Interviewer: The target is a HigA family addiction module antitoxin from Hyphomicrobiales: MRTVTHPGKMLKYEFLDELGISARELARSMNVPPNRVTTLLNGTRGMTADTAIRLEKVLGVSAEFWMRLQDAHDLSRAQNENDYTGLARRKELECA

The starting nanobody, numbered sequentially along its chain, is: QVQLQESGGGLVQAGGSLRLSCAASGSPFTLIIMDWDRQAPGKQRELVATITIDDYPTYADSVKGRFTISRDNAKNTVYLQMNSLKPEDTAVYYCNAWILLRGRPAGKYWGQGTQVTVSS

Designer: All the structures and binding outcomes here are computed predictions, not measurements.

Interviewer: The first design changes binder Trp98 to Leu and Lys108 to Arg, both in CDR3. The tryptophan rests against target Ser62, Glu64 and Phe65, while the lysine pairs with target Glu64, near Arg68. A help, a hindrance, or neither?

Designer: A large predicted hindrance, with no reliable binding pose. Leucine may be a poor replacement for an aromatic ring, though the two effects can't be separated.

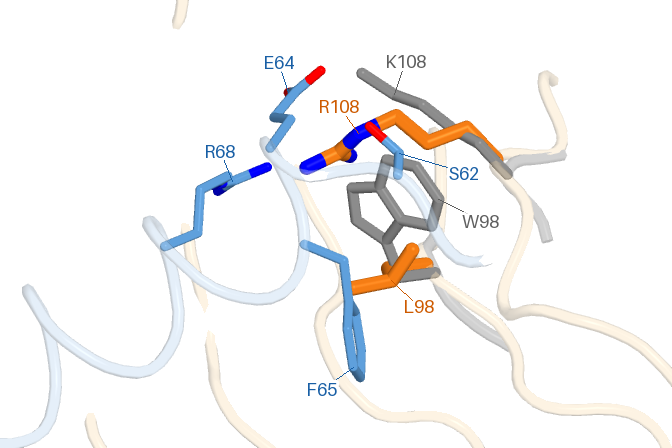
Trp98 to Leu and Lys108 to Arg, with old side chains gray, new ones orange, and target Ser62, Glu64, Phe65 and Arg68 blue. Dashes in these pictures mark polar contacts in a single prediction; some don't hold up in repeat predictions, and the text doesn't count them.

Interviewer: Binder Asp54, in CDR2, touches target Val4 and hydrogen-bonds to Thr5, while binder Ala106 meets target Phe65. How would you categorise Asp54 to Thr with Ala106 to Leu?

Designer: Strongly affinity-reducing, by prediction. No convincing complex emerges. Threonine might miss the hydrogen bonds, or leucine might crowd its site.

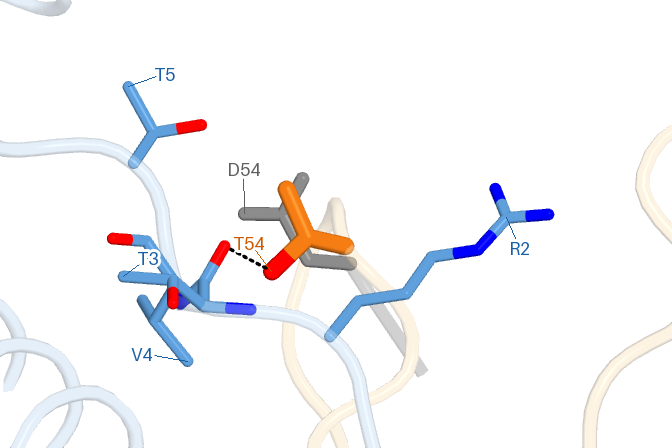
Asp54 to Thr, beside target Val4 and Thr5.

Interviewer: Binder Tyr56 lies across target Met1, Val4, Ala72, Leu75 and Ser76, and hydrogen-bonds to Gln79. Does Tyr56 to Arg, with Ala106 to Gly, make a weaker binder?

Designer: Yes, a far weaker one is predicted, its placement uncertain. A flexible, charged arginine probably suits that largely nonpolar patch badly, and glycine removes the methyl touching target Phe65.

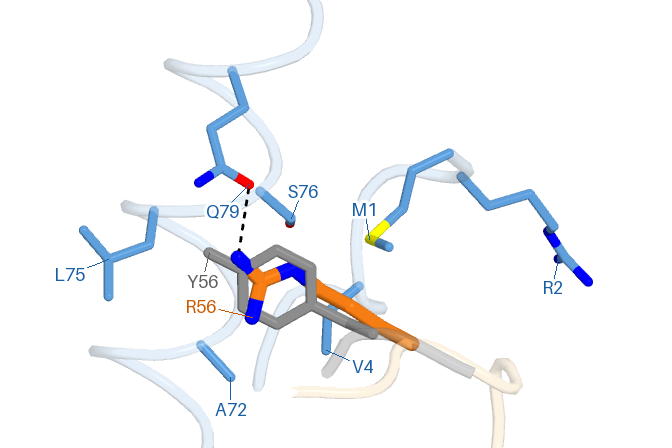
Tyr56 to Arg, near target Val4, Ala72 and Gln79.

Interviewer: If the binder carried Tyr56 to Thr and Trp98 to Phe, altering both of those aromatic contacts, would binding get stronger?

Designer: No, it is expected to weaken instead, with no dependable pose. Threonine may be too small to span the tyrosine's patch.

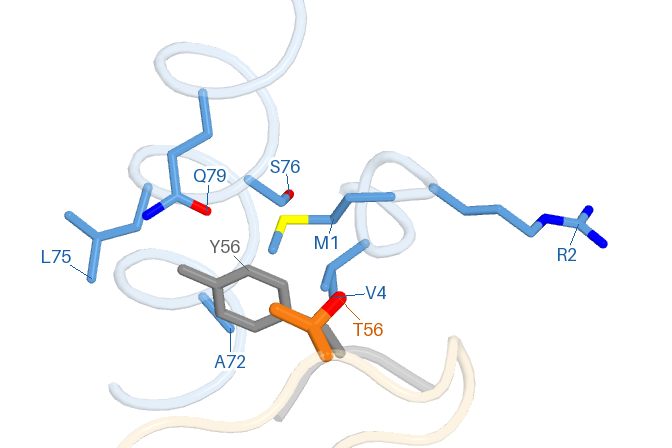
Tyr56 to Thr, near target Ala72, Ser76 and Gln79.

Interviewer: Binder Ile32, in CDR1, contacts target Met10, Phe65 and Leu69, while binder Thr52 grazes target Val4 and Ala72. Your verdict on Ile32 to Met with Thr52 to Val?

Designer: Neither help nor hindrance in the prediction, so the starting design remains our reference. Methionine keeps target Met10 and Phe65, valine settles against target Ala72, and binder Lys108 loses its salt bridge. Gains and losses may cancel.

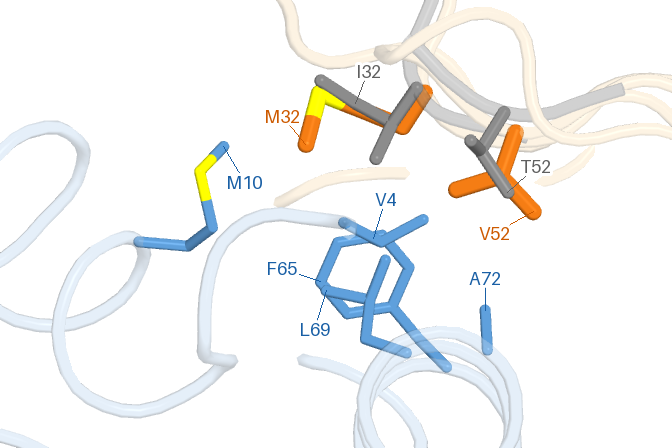
Ile32 to Met and Thr52 to Val, with target Met10, Phe65 and Ala72.

Interviewer: Binder Asp35 forms a salt bridge with target Arg68. Categorise Asp35 to Asn, together with Tyr56 to His on the patch around target Ala72.

Designer: Sharply affinity-reducing, as modelled, and the binder finds no clear position. Losing the charge pair and shrinking the ring could both contribute.

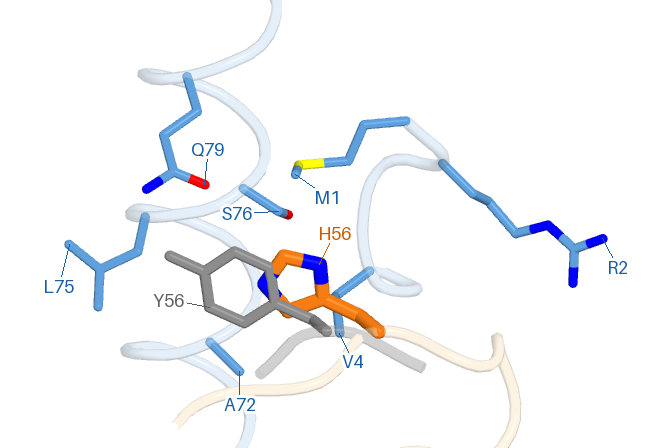
Tyr56 to His, near target Val4, Ala72 and Gln79.

Interviewer: Do Asp54 to Arg and Lys108 to Arg, replacing the partners of target Thr5 and Glu64, make this a weaker binder?

Designer: Yes, predicted binding is much weaker. There is no trustworthy pose, but I suspect position 54, since arginine cannot accept hydrogen bonds as a carboxylate does.

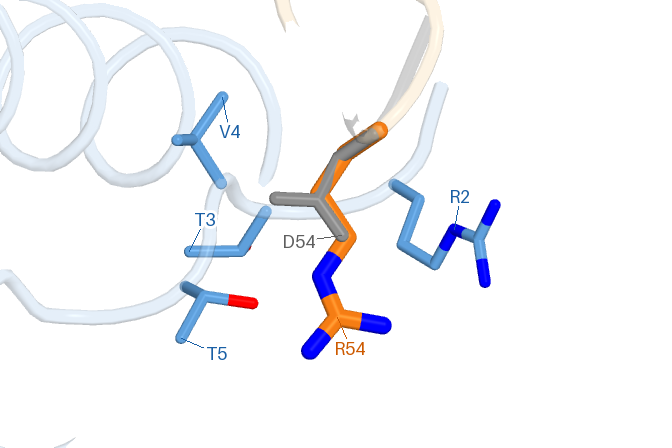
Asp54 to Arg, beside target Arg2 and Thr5.

Interviewer: Binder Ile33 leans on target Arg68 and Leu69. With Ile33 to Leu, plus Tyr56 to Trp beside target Gln79, would binding get stronger?

Designer: No, computed binding stays about the same, and the reference stands. Leucine adds target Phe65, while tryptophan covers the tyrosine's patch without its hydrogen bond. Binder Thr50 loses its bond to target Arg68, and binder Trp98 leaves target Glu64. Broad aromatic coverage may matter more at 56 than the hydroxyl.

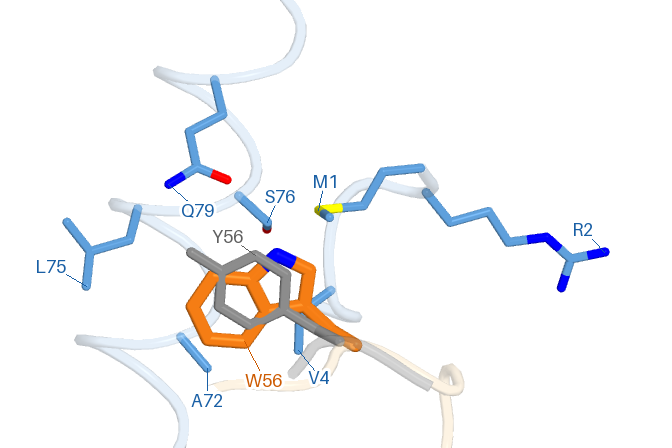
Tyr56 to Trp, near target Met1, Val4 and Ala72.

Interviewer: Binder Pro105 touches target Val61. What is your verdict on Pro105 to Leu, with Lys108 to Tyr at the salt bridge to target Glu64?

Designer: A predicted hindrance, leaving the pose unresolved. Tyrosine cannot supply the positive charge, which may be the cost.

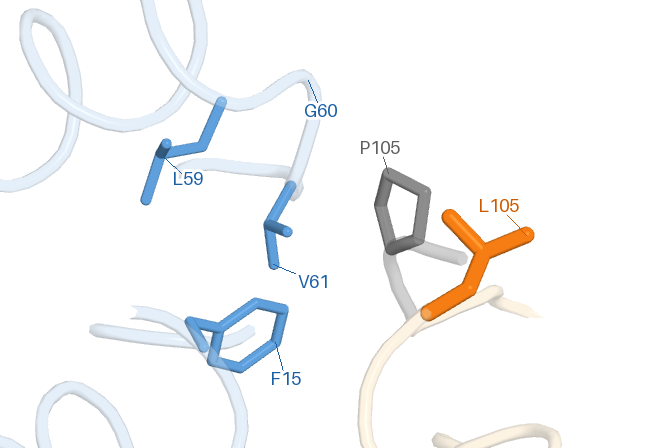
Pro105 to Leu, near target Phe15 and Val61.

Interviewer: Categorise Ile32 to Ser with Asp35 to Asn, at the binder's contacts with the target's Phe65 patch and Arg68.

Designer: Heavily affinity-reducing in the model, with no credible complex. CDR1 presumably gives up both nonpolar packing and a charge pair.

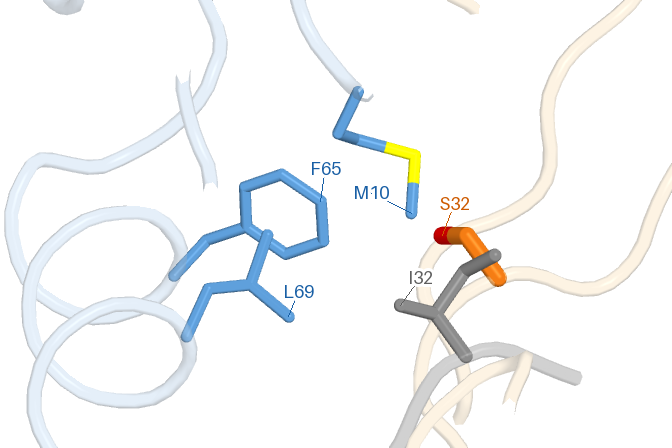
Ile32 to Ser, with target Met10, Phe65 and Leu69.

Interviewer: Take Asp54 to Glu, facing target Val4 and Thr5, and Trp98 to Phe, facing target Ser62, Glu64 and Phe65. Is that a weaker binder?

Designer: Not weaker; predicted to be stronger, in fact, and it becomes the reference. Glutamate keeps the hydrogen bonds to target Thr5, and phenylalanine holds target Glu64 and Phe65. Binder Asp61 also gains a salt bridge with target Arg89. Preserving the acid and the ring while resizing them may improve the fit, though neither earns the credit alone.

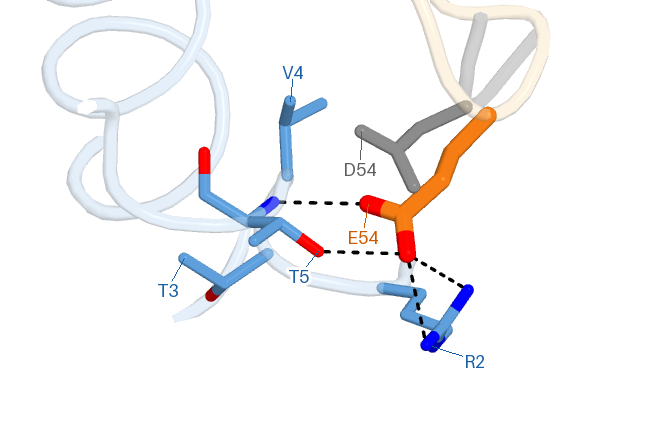
Asp54 to Glu, beside target Val4 and Thr5.

Interviewer: If the binder now carried Tyr56 to Phe and Phe98 to Gly, at its contacts with target Gln79 and Phe65 respectively, would binding strengthen?

Designer: No, it is predicted to weaken greatly, with no settled pose. Removing the whole ring at 98 seems the likelier cause, though the hydroxyl at 56 goes too.

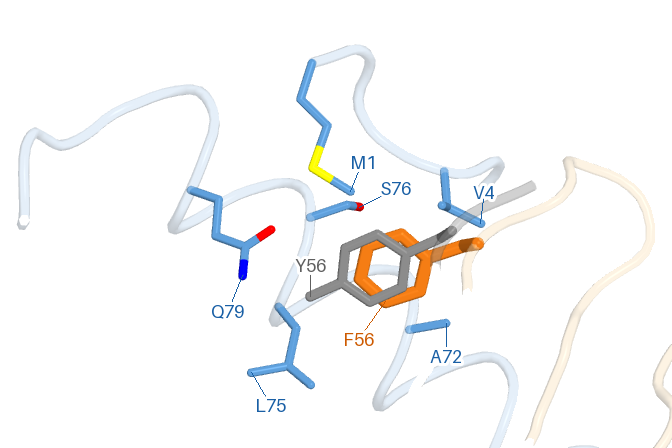
Tyr56 to Phe, near target Ala72, Ser76 and Gln79.

Interviewer: Binder Leu100 sits against target Glu14 and Phe15, which binder Gly103 only brushes. Are Leu100 to Phe and Gly103 to Leu a help or a hindrance?

Designer: A hindrance, the prediction says. Phenylalanine keeps the same partners, and the new leucine finds no lasting one. Binder Arg102 gains a salt bridge with target Glu18, but binder Ile32 and Tyr56 lose target Met10 and Ala72, respectively. The bulkier loop may shift the binder.

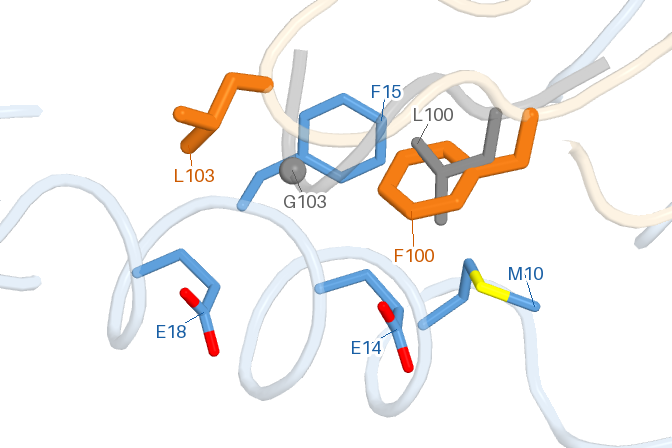
Leu100 to Phe and Gly103 to Leu, with target Glu14, Phe15 and Glu18.

Interviewer: Categorise Ile33 to Gln, at the contact with target Arg68 and Leu69, combined with Tyr56 to Phe by target Gln79.

Designer: Predicted to be severely affinity-reducing, without a well-defined complex. Polar glutamine may sit badly against target Leu69, but the missing hydroxyl could also matter.

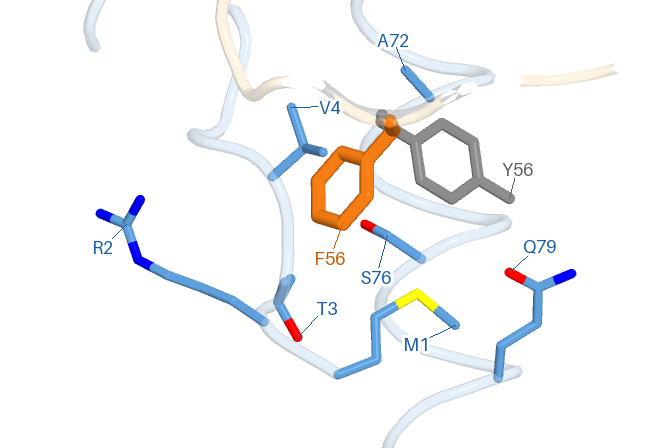
Tyr56 to Phe, near target Met1, Val4 and Gln79.

Interviewer: In the reference, binder Thr52 touches target Ala72, and binder Pro105 touches target Val61. Do Thr52 to Tyr and Pro105 to Leu weaken binding?

Designer: No, modelled binding is far stronger, and both pass into the reference. Tyrosine spans target Val4, Leu69 and Ala72, while leucine reaches target Phe15 as well as Val61. Binder Ile33 picks up target Phe65, and binder Glu54 target Thr3. Fuller coverage of nonpolar surface probably helps. It also suggests that Lys108 to Tyr was the trouble in the earlier design with this leucine.

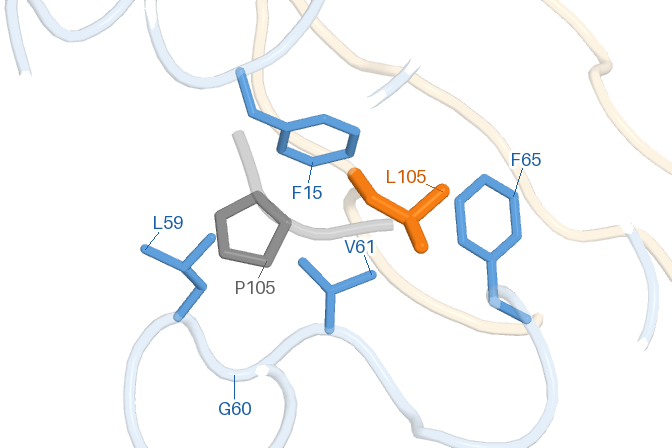
Pro105 to Leu, with target Phe15, Val61 and Phe65.

Interviewer: Binder Pro57 only skims target Met1, and binder Ile99 has no consistent target partner. Would Pro57 to Ala with Ile99 to Ala strengthen binding?

Designer: Yes, it is predicted to get stronger, making this the reference. Neither alanine holds a stable contact with the target, so the contacts don't explain the gain.

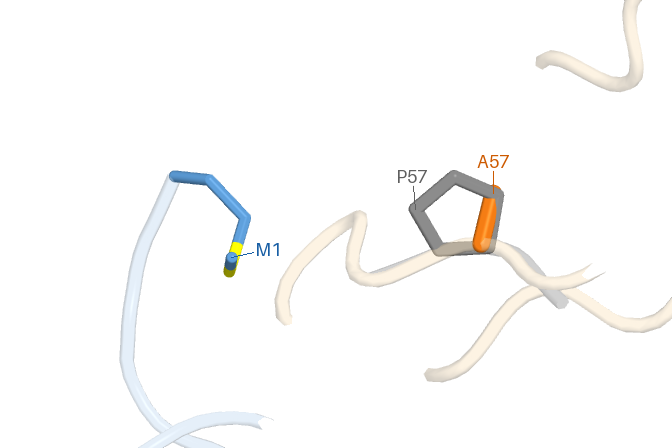
Pro57 to Ala, near target Met1.

Interviewer: Binder Tyr52 and Tyr56 share target Val4 and Ala72, with the latter tyrosine also reaching target Met1, Ser76 and Gln79. Your verdict on Tyr52 to Ile with Tyr56 to His?

Designer: A hindrance to predicted binding. Isoleucine keeps only target Ala72, and histidine only Val4 and Ala72. Binder Ile53 gains contacts, but binder Ile33 loses target Leu69, and binder Glu54 loses target Val4 and its bond to the Thr5 backbone. The smaller side chains probably cover too little.

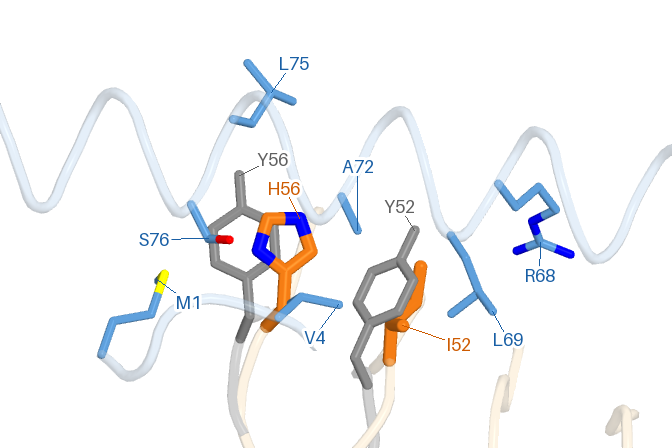
Tyr52 to Ile and Tyr56 to His, with target Val4, Leu69 and Ala72.

Interviewer: Categorise Ala106 to Val and Lys108 to Arg, where the binder meets target Phe65 and Glu64.

Designer: Affinity-neutral, as computed, so neither is kept. Valine adds target Phe15 and Val61, and arginine preserves the salt bridge, still close to the like charge of target Arg68. The extra contacts bring no evident gain.

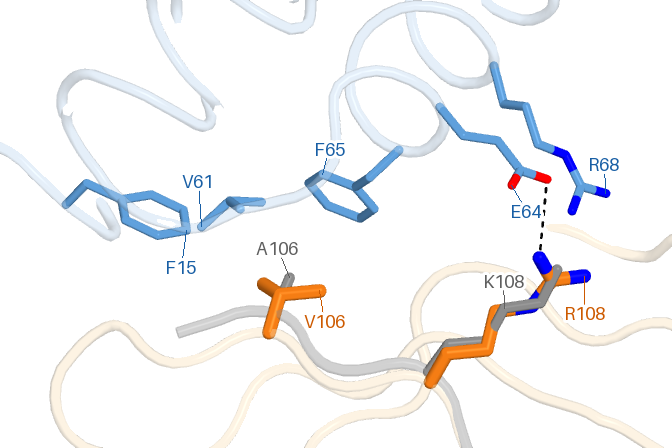
Ala106 to Val and Lys108 to Arg, with target Phe15, Glu64 and Phe65.

Interviewer: Which design is best overall?

Designer: The one carrying Thr52 to Tyr, Asp54 to Glu, Pro57 to Ala, Trp98 to Phe, Ile99 to Ala and Pro105 to Leu. It has a confidently modelled interface and is predicted to bind far better than the start: QVQLQESGGGLVQAGGSLRLSCAASGSPFTLIIMDWDRQAPGKQRELVATIYIEDYATYADSVKGRFTISRDNAKNTVYLQMNSLKPEDTAVYYCNAFALLRGRLAGKYWGQGTQVTVSS

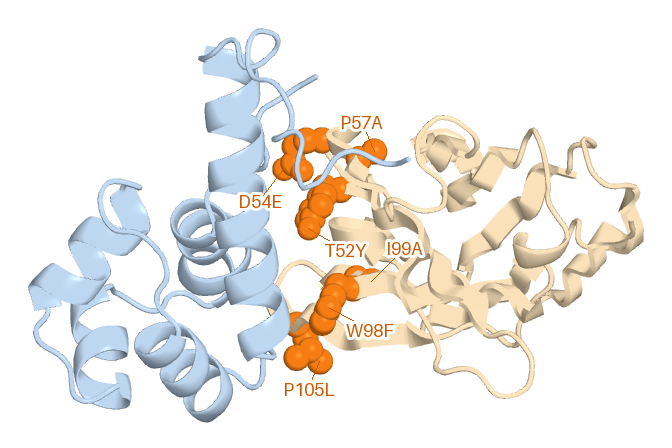
The whole final complex, with the target pale blue, the binder pale orange and side chains that differ from the start as orange spheres.

Interviewer: What does this target want from a binder?

Designer: The predictions favor large aromatics at binder positions 52 and 56, over target Val4 and Ala72, and a ring at binder 98 against target Phe65. They favor nonpolar side chains at binder 32 and 33, also around target Phe65, and leucine at binder 100 by target Phe15. The preferred polar partners are an acid at binder 54 for target Thr5, binder Asp35 and Thr50 for target Arg68, and a positive charge at binder 108 for target Glu64. Binder Leu105, Ala57 and Ala99 accompany gains, although none has a firm target contact in the final model.

They disfavor small or charged residues at binder 56, losing the ring at 98, polar residues at 32 or 33, and removing the acids at 35 or 54. Because the substitutions all come in pairs, each preference at a single position remains an inference.